Q: How can a small protein grip a site that mixes exposed strand backbone, greasy side chains and scattered charges? The target is an N-acetyltransferase domain-containing protein from Candidatus Hamiltonella defensa.

Target sequence: MLDKRNDRGDILRFRLSTPVDIGSLAALRWKLCTDDSPVTDSSARKKFIAAFQSALMNIEEQGRFVPFVAESNSQIVAVLSIIKVAKIPHPDDINGQWGYLTNVYTLPEFRNKGTGGRLLAEAKNWAEAQQLELLVVWPSDKSYAF

Starting minibinder: MRRVSVITLNGRRFRVEVLELRNERGKEITVTFLTDLDTGRKWIYVGDHFEPEAVEVPDDVEIIVF

A: It must pair hydrogen bonds and cover nonpolar surface without crowding it. All structures and binding outcomes here are computed, not measured. Each round alters the incumbent, the best design so far. Substitutions are in the binder, and the residues they contact are the target's.

Q: Round one is P52A/V55A/V61M/I64R. P52 rests on I88, V55 on W98 and Y100, and V61 on V136, while I64 meets K124 and pairs with L135's backbone.

A: The variant is expected to be a much weaker binder, with no reliable placement. The alanines may give up nonpolar contact, and the arginine may repel K124.

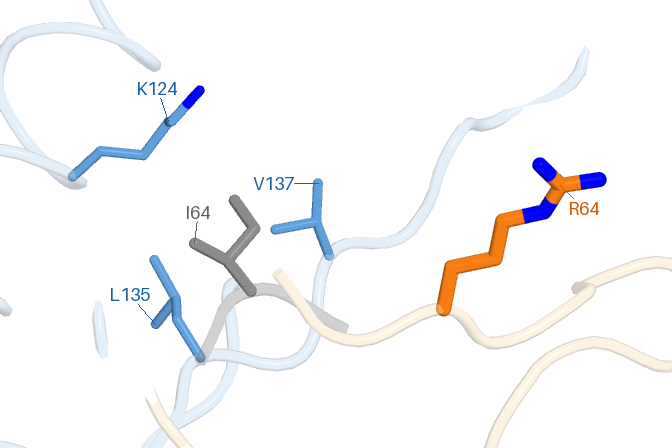
I64R overlaid on the earlier pose near K124 and L135, with old side chain gray, new orange and target residues blue. Each close-up shows one of several predicted models, with close polar atoms joined by dashes; only those that persist from model to model count as bonds in the text.

Q: What about K27R/V31D/E51Y/V61A? K27 forms a salt bridge with E133, V31 grazes L134, E51 has no steady partner, and V61 touches V136.

A: Expect a far weaker binder, whose position is uncertain. Aspartate may be poorly suited to greasy L134.

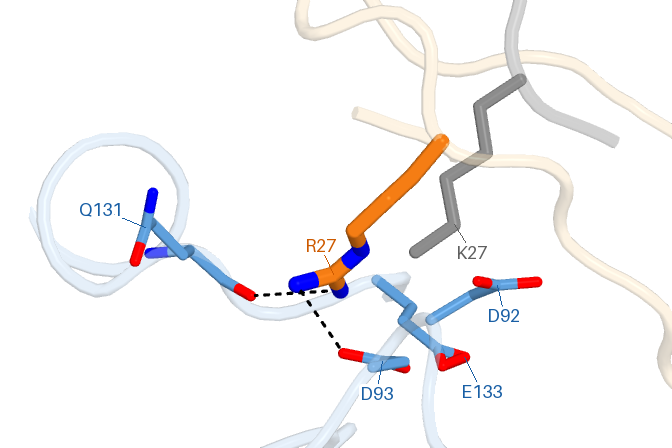
K27R near target Q131 and E133.

Q: And V55L/V57F/D60Y/E62F? V55 lies against W98 and Y100, V57 against W138 and D60 against P139; E62 pairs with V137's backbone.

A: A much weaker binder is predicted. No trustworthy pose emerges, perhaps because the added bulk does not fit.

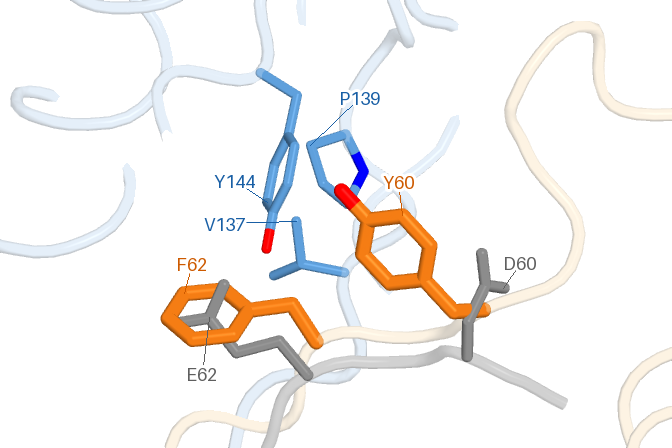
E62F and D60Y near target V137, P139 and Y144.

Q: In G47S/E56R/V61I/I63L, G47 brushes K87, E56 brushes W138, V61 meets V136 and I63 meets L134. What follows?

A: This one is expected to be a weaker binder. The arginine has no steady partner, while the other contacts persist and the leucine adds V136. These contacts don't explain the decline.

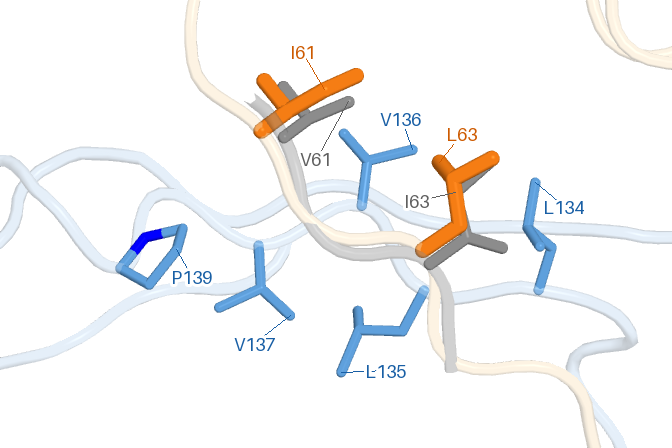
V61I and I63L near target L134 and V136.

Q: Next is V46W/F66W. V46 sits against W98 and L134. F66 nestles among K124, A127, E128 and E133 through L135, pairing with E133's backbone.

A: The prediction is a far weaker binder that cannot be placed with confidence. Either tryptophan could be too large.

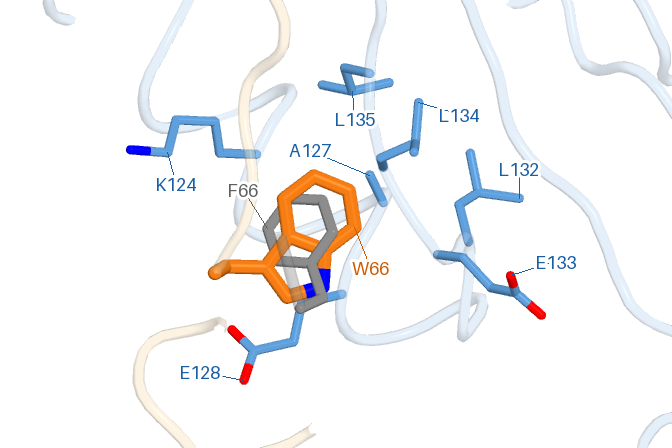
F66W near target K124, A127, E128 and L135.

Q: How does K27I/I63V fare, given K27's salt bridge to E133 and I63's contact with L134?

A: It is expected to be a weaker binder. Valine still reaches L134, but the salt bridge disappears and binder V61 leaves V136. Either loss could contribute.

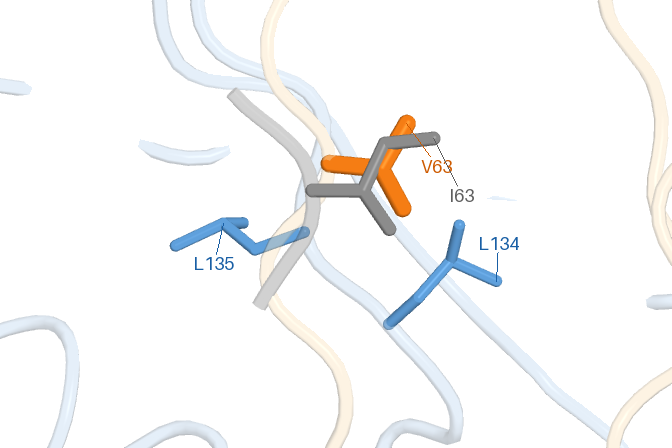
I63V beside target L134 and L135.

Q: And I29V/V46A? I29 leans on E133, and V46 on W98 and L134.

A: This is expected to be a much stronger binder, and becomes the incumbent. V29 touches both E133 and L134, while A46 keeps W98. Binder R25 gains a salt bridge to E128 as K27 loses its own, and binder I44 trades W98 for V136. Smaller side chains may let the sheet settle better, though neither substitution is tested alone.

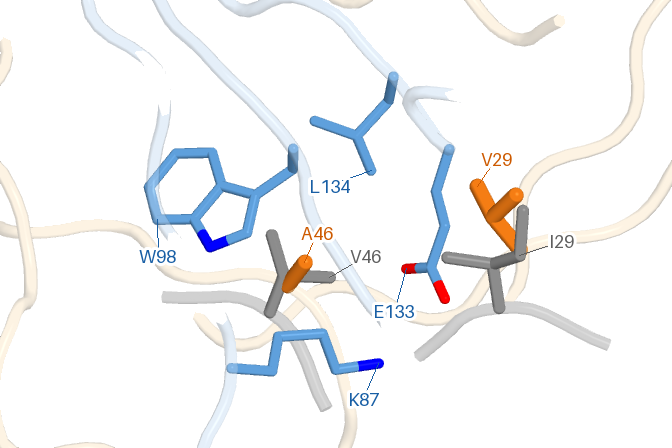
V46A and I29V near target W98, E133 and L134.

Q: Now V6T/F66L. V6 has no steady target contact; F66 touches K124, A127, E128, L134 and L135 and pairs with E133.

A: A weaker binder is expected. T6 has no steady partner either. Leucine keeps the backbone bond and gains L132 and E133 packing, but releases K124 and E128. Reduced helix contact may matter, or the threonine may disturb the fold.

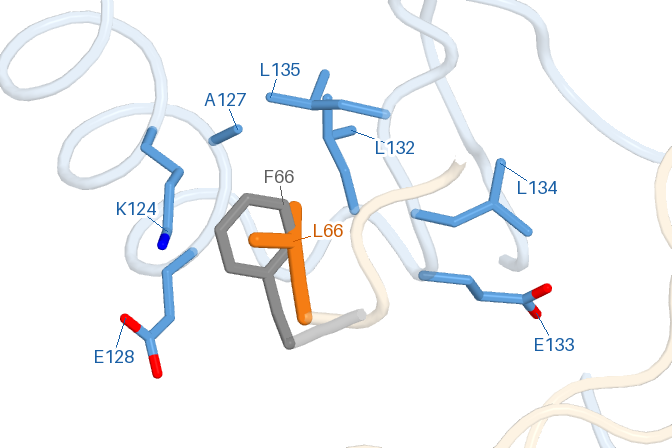
F66L near target K124, E128 and L132.

Q: What of A46I/E53F/P58A/F66L? A46 touches W98, E53 touches V85 and forms a salt bridge with target R64, P58 meets W138, and F66 spans helix and strand.

A: It is predicted to be a much weaker binder. I46 adds L134 and a hydrogen bond to W98, F53 covers V85 and W98, and A58 keeps W138. However, the salt bridges to R64 and E128 vanish, as does position 66's backbone bond. The new packing may displace these polar links.

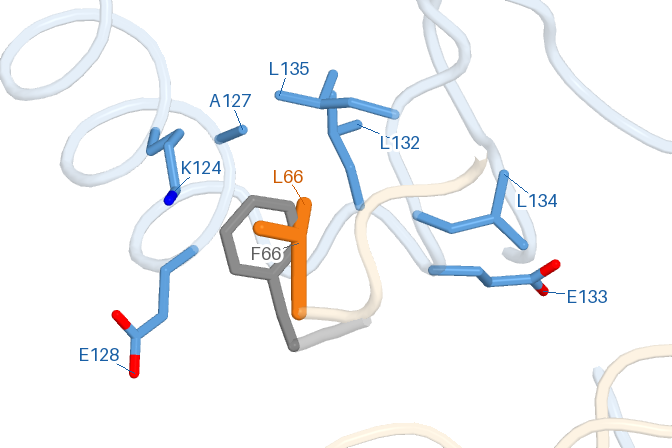
F66L near target A127, E133 and L135.

Q: Consider E51Q/V57K/V61I/V65Y. E51 touches K87 and bonds to I88's backbone, and V57 rests on W138. V61 skims V136 through W138, and V65 skims E133 and L134.

A: The expectation is a far weaker binder. The pose shifts, with Q51 bonding to Y100 and Y65 meeting L134, while K57 and I61 only graze the target. Losing the I88 bond and the E128 salt bridge may outweigh the gains.

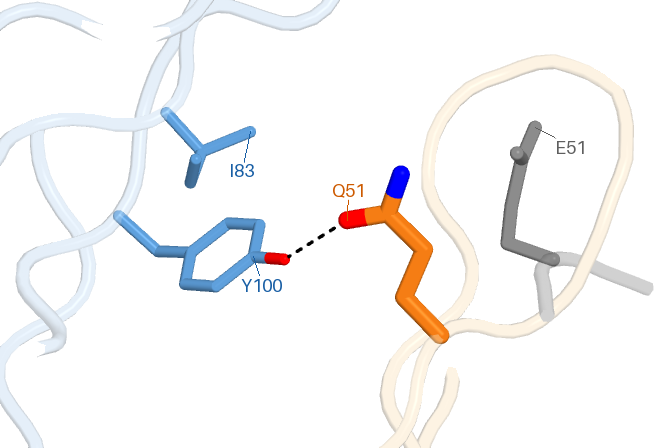
E51Q near target I83 and Y100, with the old binder overlaid on the new pose.

Q: What happens with V31N/E53M? V31 grazes L134, and E53 engages R64 and V85.

A: It is expected to be a much weaker binder, lacking a dependable pose. Methionine cannot form the salt bridge, and asparagine may destabilize the binder's strand.

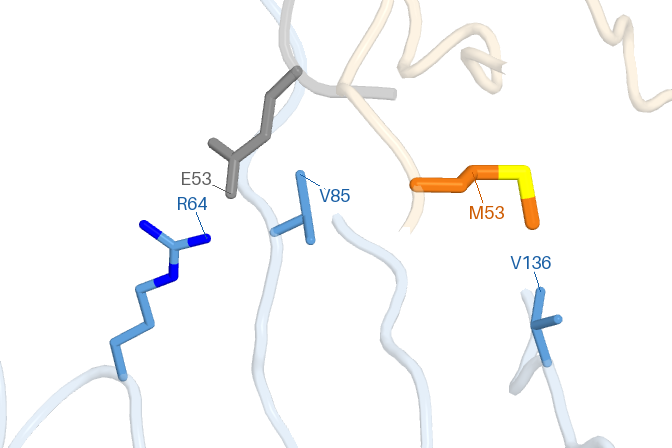
E53M overlaid on the earlier pose near target R64 and V85.

Q: And A46R/E53D/I64V/V65A? A46 meets W98, E53 meets R64 and V85, I64 meets K124 and pairs with L135, and V65 brushes E133 and L134.

A: A far weaker binder is predicted, with its placement unresolved. Arginine may crowd W98, though the cause cannot be singled out.

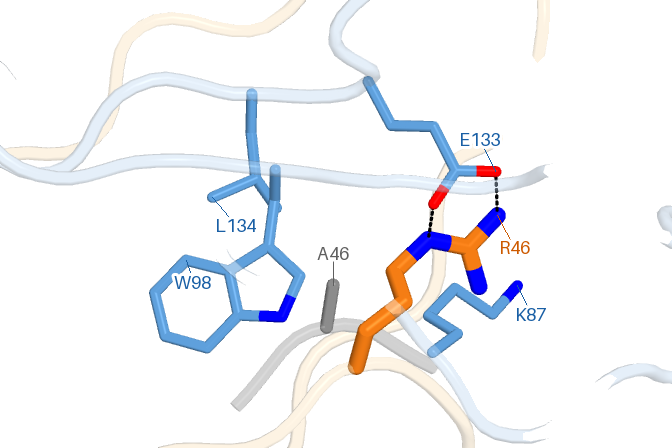
A46R near target K87, W98 and E133.

Q: Take V55I/V57L/D60N/E62D. V55 covers W98 and Y100, V57 touches W138, D60 skims W138 and P139, and E62 pairs with V137.

A: Conservative as these look, the result is expected to be a much weaker binder, with no credible pose. The loop may fit tightly, and aspartate generally favors strands less than glutamate.

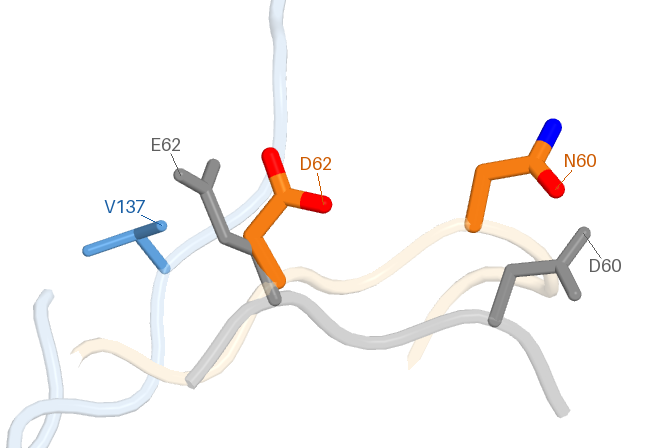
E62D and D60N near target V137.

Q: How about A46F/V55F, where both old residues touch W98 and V55 also reaches Y100?

A: Expect a much weaker binder. F46 spreads over K87, W98, L134 and V136, and F55 swaps Y100 for W138. Binder V29 loses E133 and binder E51 loses K87, suggesting that the rings push neighbors out of place.

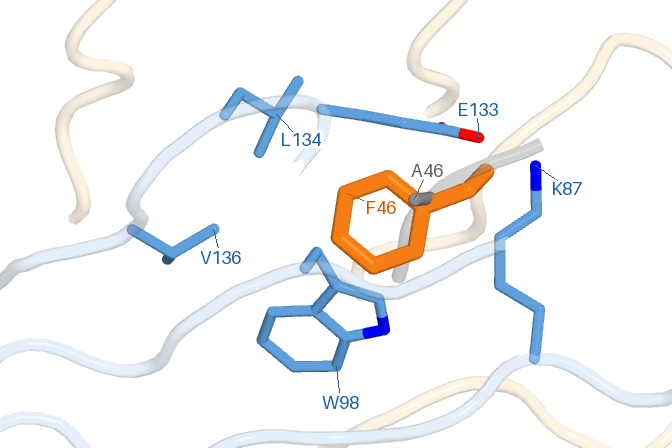
A46F near target K87, W98, L134 and V136.

Q: Next comes E53R/E62S/I64L/F66L. E53 engages R64 and V85, while E62, I64 and F66 pair with V137, L135 and E133, the latter two binder residues also touching K124.

A: The model expects a far weaker binder and cannot position it reliably. An arginine facing target R64 could turn attraction into repulsion.

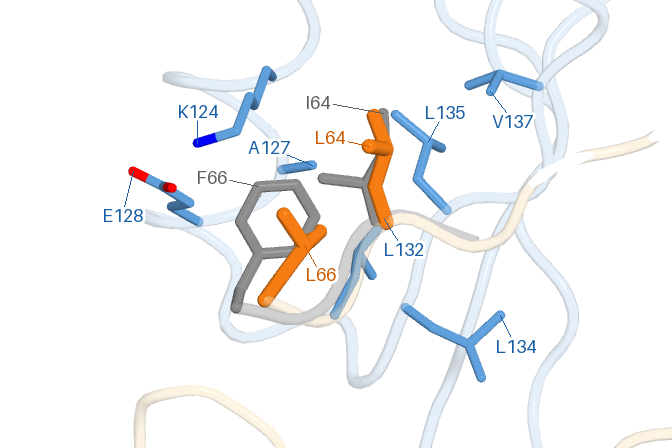
F66L and I64L near target K124, A127 and L135.

Q: And E51Y/E56K/E62L/I63M? E51 contacts K87 and I88, E56 brushes W138, E62 pairs with V137, and I63 rests on L134.

A: This is expected to be a much weaker binder. Without a convincing pose, contacts offer no explanation.

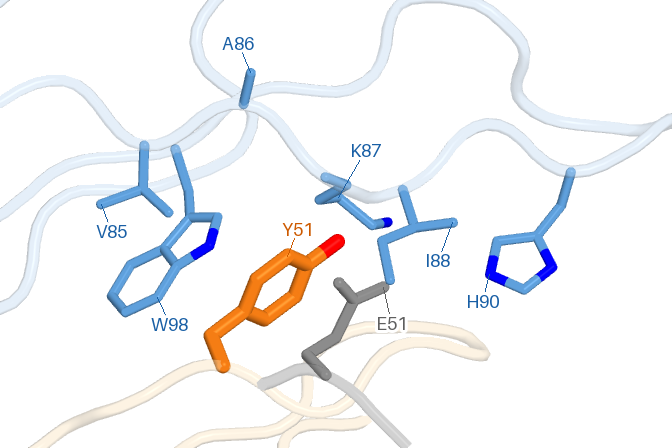
E51Y overlaid on the earlier pose near target K87, I88 and H90.

Q: What about E51D/E53N/D60N/F66L? E51 contacts K87 and I88, E53 contacts R64 and V85, D60 skims W138 and P139, and F66 spans helix and strand.

A: A stronger binder is expected, and it becomes the incumbent. D51 keeps the bond to I88's backbone and packs against that residue. N53 exchanges the salt bridge for a bond to A86's backbone, N60 stays peripheral, and L66 touches L132 while still pairing with E133. Short polar side chains may suit the target's loop backbone. F66L also appears in designs predicted to be weaker, so its share is unclear.

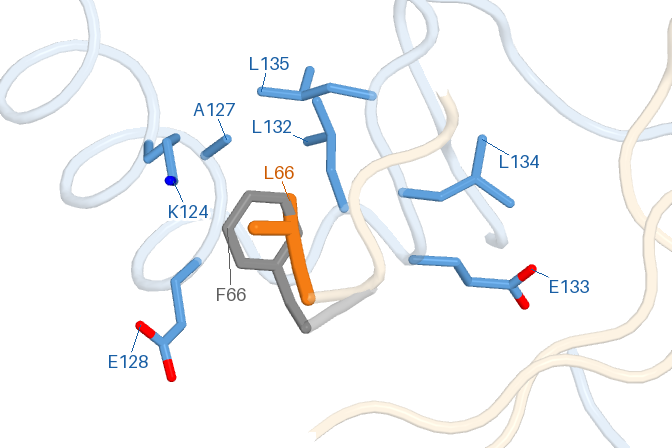
F66L near target A127, L132, E133 and L135.

Q: Then Y45F/A46R/D51E/P58Y? Y45 grazes W98, A46 touches K87 and W98, D51 holds I88, and P58 meets W138.

A: It is expected to be a far weaker binder. F45 and Y58 keep the old contacts, but E51 loses the I88 bond. R46 gains a salt bridge to E133 yet sits near positive K87. Repulsion and the lost bond are plausible causes.

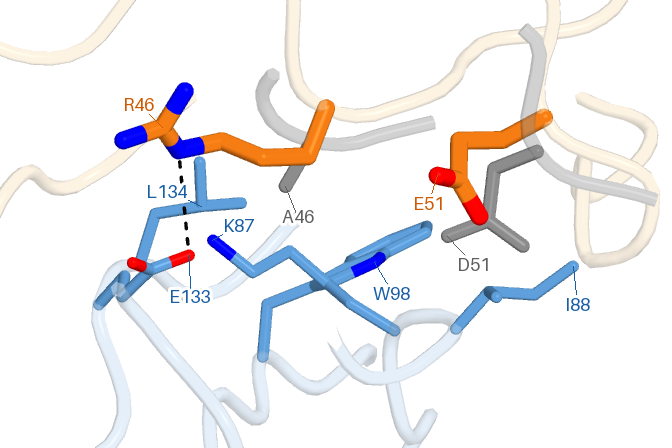
A46R and D51E near target K87, I88 and E133.

Q: Which design comes out best?

A: The one carrying I29V/V46A and E51D/E53N/D60N/F66L, expected to be a much stronger binder than the start, with a confidently modelled interface.

Final sequence: MRRVSVITLNGRRFRVEVLELRNERGKEVTVTFLTDLDTGRKWIYAGDHFDPNAVEVPDNVEIIVL

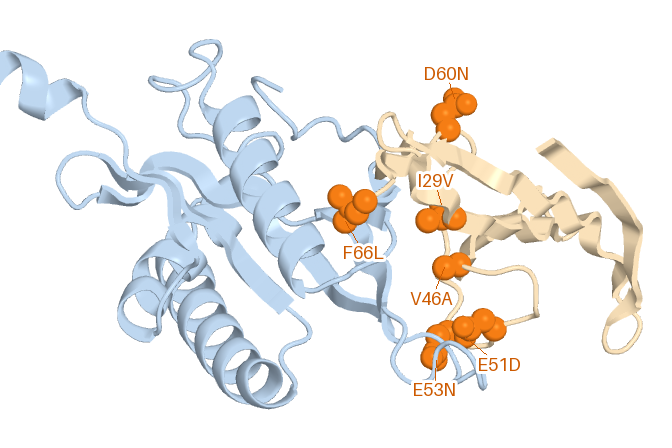
The final complex, with target pale blue, binder pale orange and changed side chains as orange spheres.

Q: What does this target want from a binder?

A: The predictions favor a strand that pairs binder positions 62, 64 and 66 with target V137, L135 and E133, with isoleucine at 63 against L134 and leucine or phenylalanine at 66. They favor compact nonpolar residues on the greasy face: valine at 29, isoleucine at 44, alanine at 46, and valines at 55 and 57 against W98, Y100 and W138. Around the rim, the best design uses short polar residues at 51 and 53 to bond to I88 and A86, and arginine at 25 to meet E128.

They disfavor bulk at 46 and 55, and positive charge facing target K87 or R64. These preferences are inferred from combined substitutions, but they suggest that extra contacts help little if the existing fit is disturbed.